Q: What is the starting design, and what is it meant to bind?

A: It is a nanobody against an NAD(P)-binding oxidoreductase from Actinomycetes. All structures and binding effects here are computed, not measured.

Target: MRVVIAGGHGKIALLLERHLAGRGDTAVGLIRNPGQAAALRAAGATRAGVHRYLLVSSMGVDDPPAVGTDDVWAAYLRAKRAAEDDLRARDLAWTVLRPGRLTDDDPAGRVTLTRHAGRGAISRADVAHVLAALLDEPRTAGATLELVDGPTPIADAVRSAATP

Starting nanobody: QVQLQESGGGLVQAGGSLRLSCAASGSLDDFEYLGWYRQAPGKEREQVAGITDDGLTLYADSVKGRFTISRDNDTVYLQMNSLKPEDTAVYYCAAALDVEEMGPGDAFYWGQGTQVTVSS

Folding the sequences together gives this model.
Amino acid sequence: MRVVIAGGHGKIALLLERHLAGRGDTAVGLIRNPGQAAALRAAGATRAGVHRYLLVSSMGVDDPPAVGTDDVWAAYLRAKRAAEDDLRARDLAWTVLRPGRLTDDDPAGRVTLTRHAGRGAISRADVAHVLAALLDEPRTAGATLELVDGPTPIADAVRSAATP
Amino acid sequence: QVQLQESGGGLVQAGGSLRLSCAASGSLDDFEYLGWYRQAPGKEREQVAGITDDGLTLYADSVKGRFTISRDNDTVYLQMNSLKPEDTAVYYCAAALDVEEMGPGDAFYWGQGTQVTVSS
């Protein structure tokens, strides 16, 4: 299975690779240029066998900072929104994941994964585990999902997010 | 704690180029955000360019297409081409451990600054 994962921080990409290796899964492409929506490797990544495109965006992308907020954070959110918009315009099996505030805590294995989750935090390890679970649920193609800590086992949360 | 030291500043004629470097006292791998800021006399410090650990590059509109941020394991670079007198400022290197803590203030490690002067 050929999978493109973009928008993840380097720690998330590493944790995901370890998790997939532990499951015996093969991922053949990780793209480390996620904020470059116009630089999406669609021309180089649209091959026979490319099955999934997962974009790690950010919570708050639709709720821009107030006037006078930190220019760097505002620029970051705008770049993530541009990447989302570019991806949605492509003919790919995509899922947009919007994690809340990232932490380096140990994985809890339990989350809230919904279209509207409210503000919160999430470990990078749990983000990686959710990304892996999204690969197992093709019905999440075309979904934009928010992710924070919560009470639901990841497998259950992903199945619920796949049901309209 | 990380110490950041800028170099490569100086006096240059308009239209010229400079390359700024920012050396870290240790590895930059743990930082989710690295950036260049500048402050001209009588003005507030402003973002010039930034790079995230996931490869996103950010530029102020005034430098887009002329400046390029890049990095390696222990150094951040700013290539500045087609320099203009309005680019004259003290340039500061900055690093943040967490991308969500990119606000000005306590979460940032800052260099001491390097002067760039562009003469007409």

Q: How does it sit?

A: Numbering each chain sequentially, the binder's Tyr33, Gln47, Thr52, Leu56, Leu58, Val99, Glu100 and Met102 line a target helix bearing Val72, Trp73, Ala75, Tyr76 and Ala79. Binder Asp53 hydrogen-bonds to His9 in a target loop. Salt bridges join binder Glu32 to target Arg124 and binder Asp54 to target Lys80. Every swap is in the binder, and each candidate is compared with the current lead, initially this design.

Q: Is a candidate with aspartate 54 to tyrosine and leucine 56 to methionine, both in CDR2, worse at binding?

A: Yes, it is predicted to be worse. Asp54 pairs with target Lys80, while Leu56 rests against target Tyr76 and Ala79. Tyrosine cannot form that salt bridge, but the candidate has no reliable pose, and either swap could be responsible.

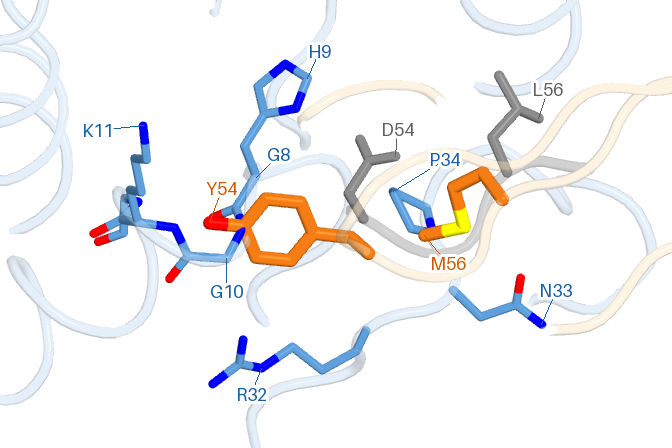
Aspartate 54 to tyrosine and leucine 56 to methionine, overlaid on the lead's pose near target Gly8, His9 and Pro34, with old side chains gray, new ones orange and target residues blue. Only one of the repeated predictions is pictured each time, with dashes for its possible hydrogen bonds; the text goes by what most predictions agree on, which may be fewer bonds.

Q: Would aspartate 53 to glutamate with aspartate 54 to serine be a step backward?

A: Yes, predicted binding worsens, and the placement becomes uncertain. Glutamate may be too long for Asp53's hydrogen bond to target His9, and serine lacks the charge to pair with target Lys80. The effects cannot be separated.

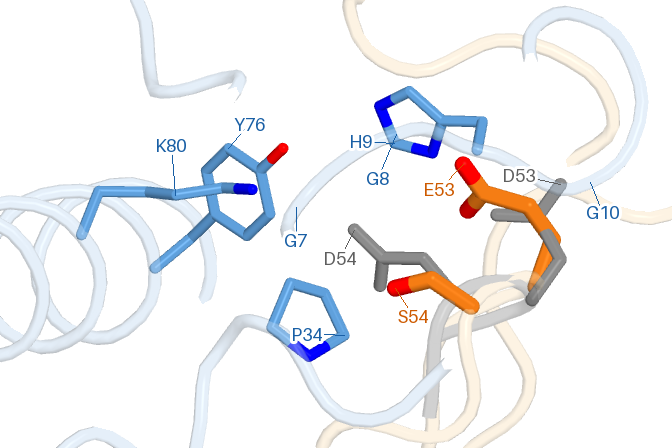
Aspartate 53 to glutamate and aspartate 54 to serine, overlaid on the lead's pose near target His9 and Lys80.

Q: Is tyrosine 33 to valine, in CDR1, harmful or helpful?

A: Harmful, the prediction suggests. Tyr33 lies against target Val72, and no convincing pose emerges without it. Valine is hydrophobic but may be a poor substitute for a broad ring.

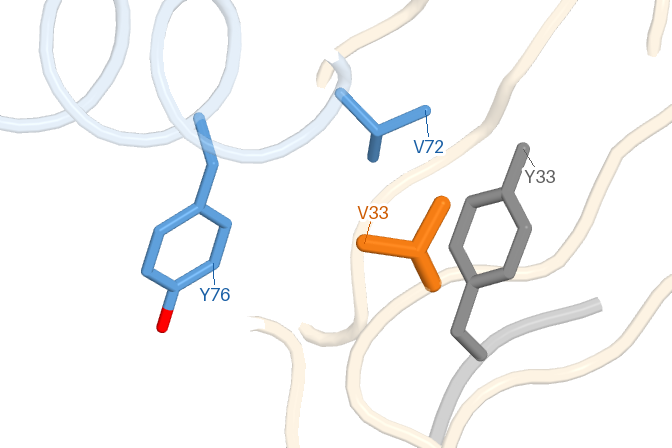
Tyrosine 33 to valine, with target Val72 and Tyr76.

Q: Does aspartate 53 to lysine with leucine 56 to valine reduce affinity?

A: Yes, predicted affinity decreases. Lysine reverses the charge beside target His9, and valine has less reach toward target Tyr76 and Ala79. Either might matter, but there is no dependable pose to inspect.

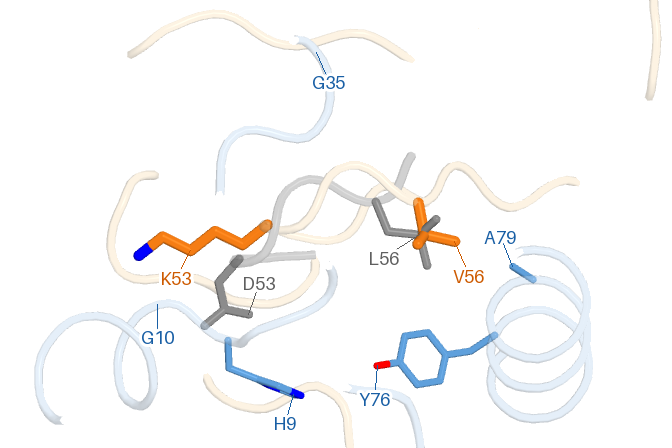
Aspartate 53 to lysine and leucine 56 to valine, with target His9, Tyr76 and Ala79.

Q: Is the candidate with leucine 58 to serine, in CDR2, worse than the current lead?

A: No, it is predicted to be about equivalent. The binder shifts, and Ser58 meets target Arg78 and Ala79, whereas leucine touches Ala75. Binder Tyr33 gains target Ala75 and Tyr76, while binder Leu56 loses its hold on the helix. These changes may cancel, and the starting design remains the lead.

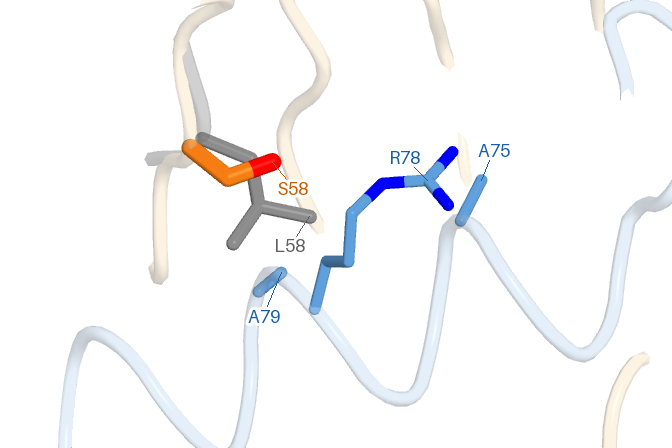
Leucine 58 to serine, with the old binder overlaid on the new pose near target Ala75, Arg78 and Ala79.

Q: Would tyrosine 33 to arginine be a step backward?

A: Yes, modelled binding worsens, with no trustworthy pose. A flexible, charged side chain probably cannot replace the ring beside hydrophobic target Val72.

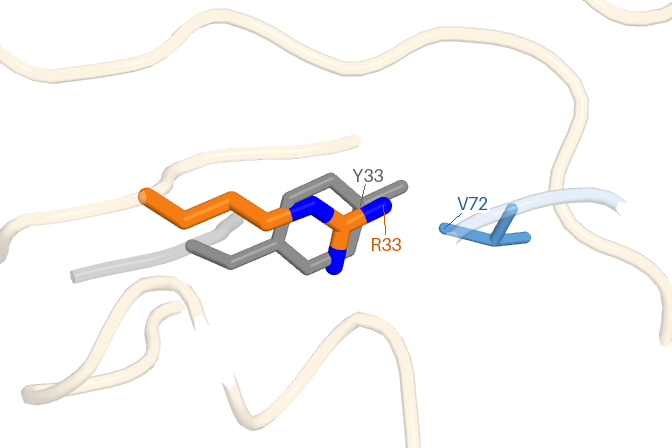
Tyrosine 33 to arginine, with target Val72.

Q: Is glutamate 100 to tryptophan, in CDR3, harmful or helpful?

A: Very helpful, according to the prediction. Glutamate touches target Trp73, while tryptophan keeps that contact and extends to target Gly100 and Arg101. Its large ring plausibly covers this patch better. Salt bridges also appear from binder Asp30 to target Lys11 and binder Asp98 to target Arg101, and binder Asp54 hydrogen-bonds to target Tyr76. This becomes the current lead.

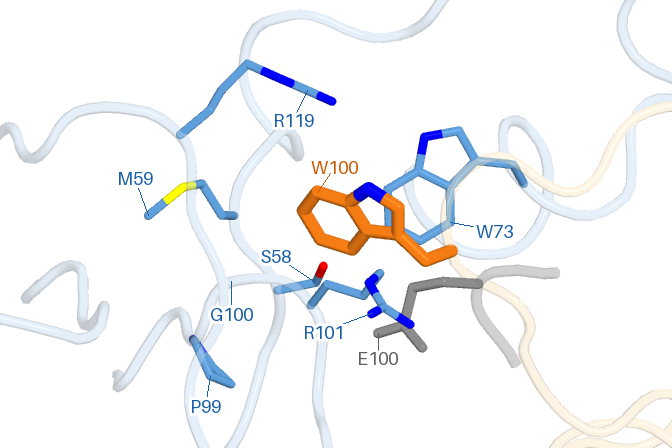
Glutamate 100 to tryptophan, with target Trp73, Gly100 and Arg101.

Q: Does tyrosine 33 to leucine reduce affinity?

A: Yes, predicted affinity drops sharply. Tyrosine leans on target Val72, but with leucine the binder finds no clear placement. Hydrophobicity alone seems insufficient here.

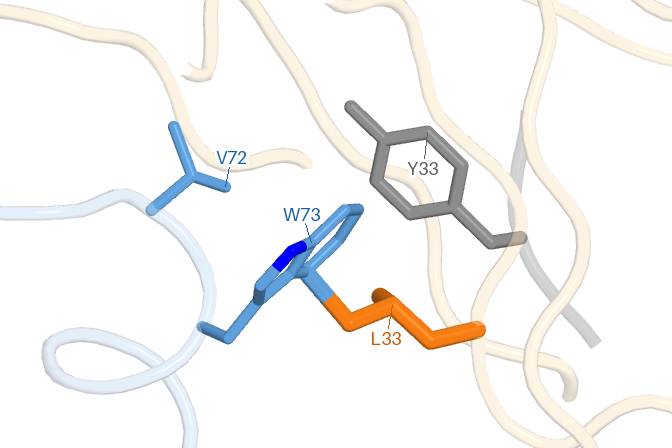
Tyrosine 33 to leucine, with target Val72 and Trp73.

Q: Is the candidate with aspartate 54 to asparagine worse at binding?

A: Yes, it is predicted to be far worse, and its pose is unresolved. In the current lead, Asp54 touches target Gly7 and His9, hydrogen-bonds to Tyr76 and pairs with Lys80. Asparagine is nearly the same shape but neutral, which points to the charge. The earlier tyrosine and serine candidates fit that reading.

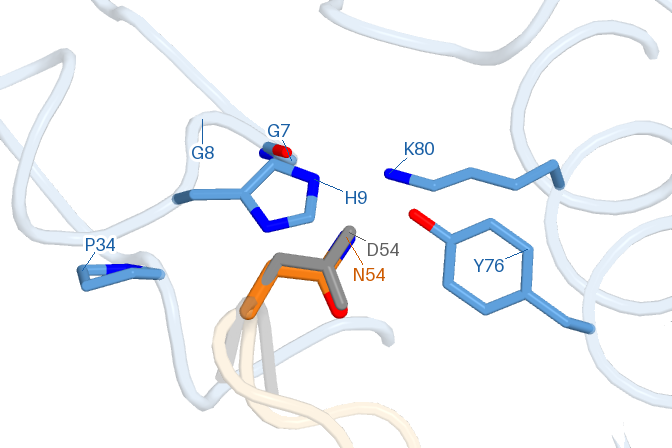
Aspartate 54 to asparagine, overlaid on the lead's pose near target His9, Tyr76 and Lys80.

Q: Would aspartate 98 to serine with phenylalanine 108 to alanine, both in CDR3, be a step backward?

A: No, it is a predicted step forward. Ser98 gives up the salt bridge to target Arg101 and only grazes target Leu102 and Arg124. Neither residue at binder position 108 touches the target steadily. Binder Glu32 gains contact with target His9, Gln47 with target Val72, and Asp53 hydrogen-bonds to target Gly10's backbone. Meanwhile, binder Asp30 loses target Lys11, Asp54 loses target His9, and Tyr33 loosens from target Val72. The binder may settle more comfortably, though neither swap can be credited alone. Both join Trp100 in the new lead.

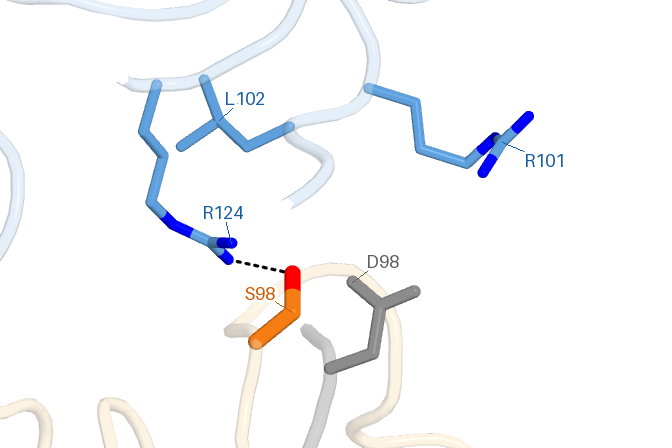
Aspartate 98 to serine, with target Arg101, Leu102 and Arg124.

Q: Is tyrosine 33 to leucine with glutamate 101 to aspartate, in CDR3, harmful or helpful?

A: Very harmful, the prediction suggests. Tyr33 now only brushes target Val72, and leucine has no steady contact, nor does either acid at binder position 101. Binder Asp54 slips off target Gly7, and framework Asp61 off target Asp71. The leucine is the likelier cause, given its earlier result.

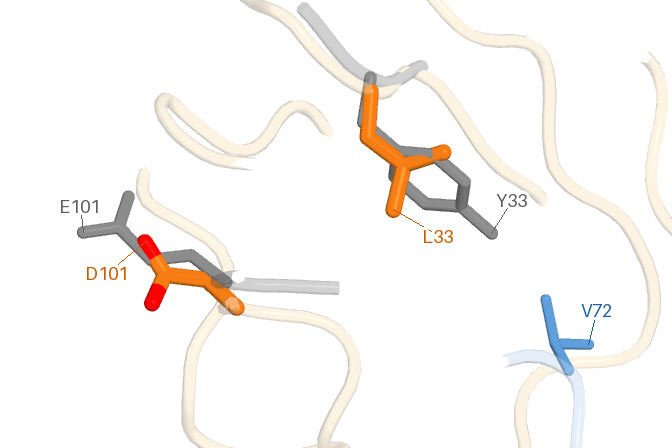
Tyrosine 33 to leucine and glutamate 101 to aspartate, with target Val72.

Q: Does tyrosine 33 to leucine alone reduce this lead's affinity?

A: Yes, predicted affinity again falls steeply, so this swap is sufficient. The faint touch on target Val72 goes, as does binder Asp54's contact with target Gly7. Such small losses hardly explain the drop. The ring may instead support the binder's own loops, which would also fit the valine and arginine results.

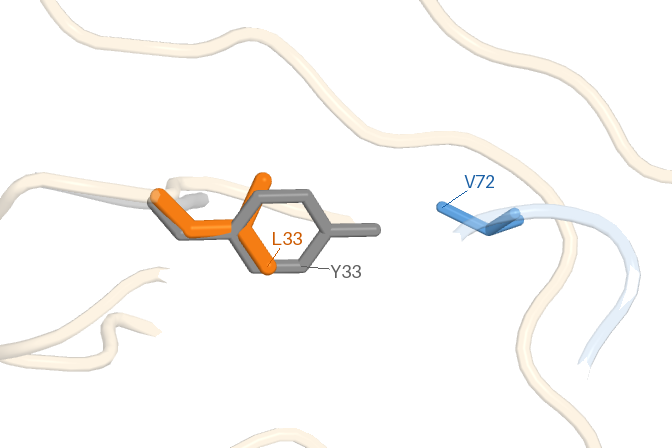
Tyrosine 33 to leucine alone, with target Val72.

Q: Is the candidate with leucine 58 to phenylalanine and tryptophan 100 to glycine worse at binding?

A: Yes, it is predicted to be much worse, with no credible pose. Leu58 now nestles against target Val72, Ala75 and Tyr76, where phenylalanine might be cramped. Glycine removes the ring covering target Trp73, Gly100 and Arg101. Tryptophan's earlier benefit makes its loss a likely contributor, though the swaps are not separated.

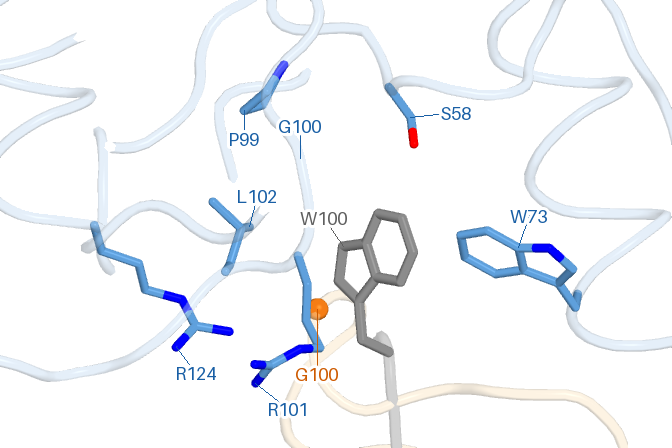
Tryptophan 100 to glycine, with target Trp73, Gly100 and Arg101.

Q: Would glutamate 32 to histidine, in CDR1, be a step backward?

A: Yes, predicted binding worsens greatly, and the pose is in doubt. Glu32 touches target His9 and pairs with target Arg124. Histidine offers no negative charge for that arginine, which probably accounts for the loss.

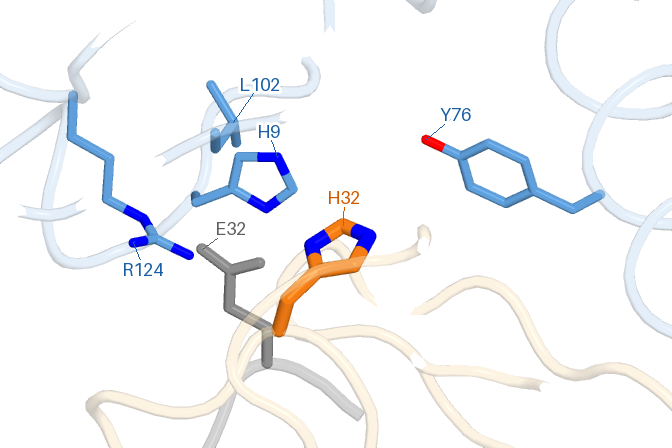
Glutamate 32 to histidine, with target His9 and Arg124.

Q: Is glutamate 101 to aspartate alone harmful or helpful?

A: Neither, by the prediction. Glutamate has no steady partner, while aspartate forms a salt bridge with target Arg101. Binder Asp30 also touches target Lys11, and binder Trp100 reaches target Met59. The added contacts bring no clear benefit, so the lead keeps Glu101.

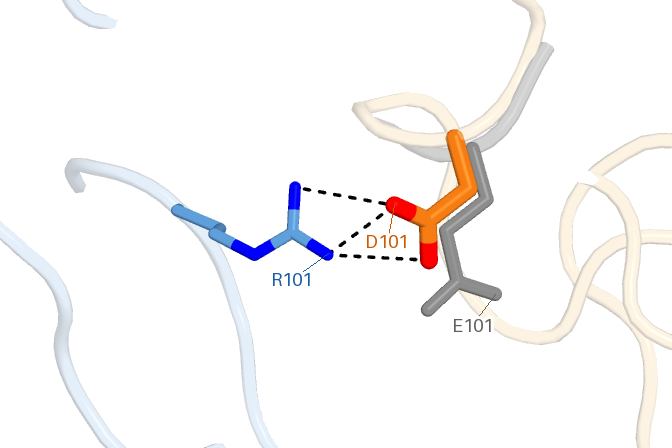
Glutamate 101 to aspartate, with target Arg101.

Q: Does tyrosine 33 to leucine with glycine 105 to glutamate, in CDR3, reduce affinity?

A: Yes, predicted affinity decreases greatly. Leucine loses the light touch on target Val72, and binder position 105 has no steady contact either way. Binder Asp54 loses target Gly7 and its salt bridge to Lys80. Binder Asp61 trades a backbone hydrogen bond with target Asp71 for a salt bridge with Arg78. Leucine alone causes a large drop, so the glutamate's role is unclear.

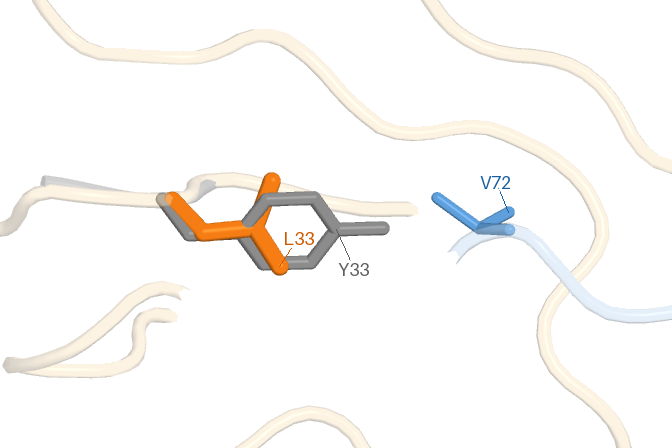
Tyrosine 33 to leucine, with target Val72.

Q: Which design comes out best overall?

A: The one carrying glutamate 100 to tryptophan, aspartate 98 to serine and phenylalanine 108 to alanine. It is predicted to bind far better than the starting design, with moderate confidence in the interface.

Final nanobody: QVQLQESGGGLVQAGGSLRLSCAASGSLDDFEYLGWYRQAPGKEREQVAGITDDGLTLYADSVKGRFTISRDNDTVYLQMNSLKPEDTAVYYCAAALSVWEMGPGDAAYWGQGTQVTVSS

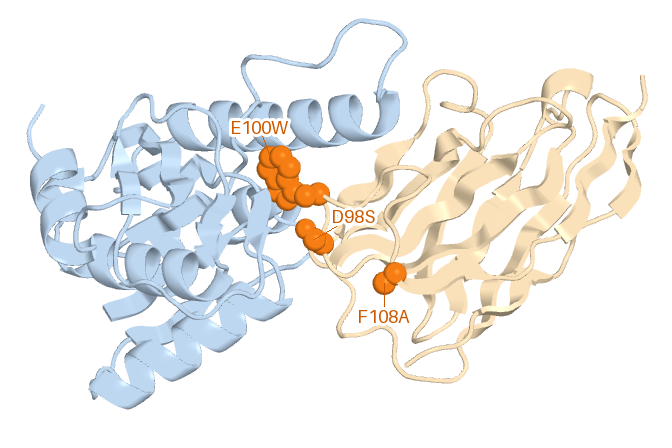
The final complex, with the target pale blue, the binder pale orange and side chains that differ from the start as orange spheres.

Q: What does this target want from a binder?

A: The predictions favor a large aromatic side chain, tryptophan, at binder position 100, covering target Trp73, Gly100 and Arg101. They favor acids at binder positions 32 and 54, facing target Arg124 and Lys80. Binder Asp53 hydrogen-bonds to the target's His9 loop, while binder Leu56, Leu58, Val99 and Met102 provide hydrophobic cover around target Tyr76. The individual needs of those positions are less certain, and serine is tolerated at 58 in the starting design.

The predictions also favor keeping binder Tyr33 despite its slight contact, and taking Ser98 and Ala108 together. They argue against valine, leucine or arginine at 33, neutralizing 32 or 54, and assuming that every salt bridge helps: the lead improves while losing one to target Arg101, and adding another there makes little difference.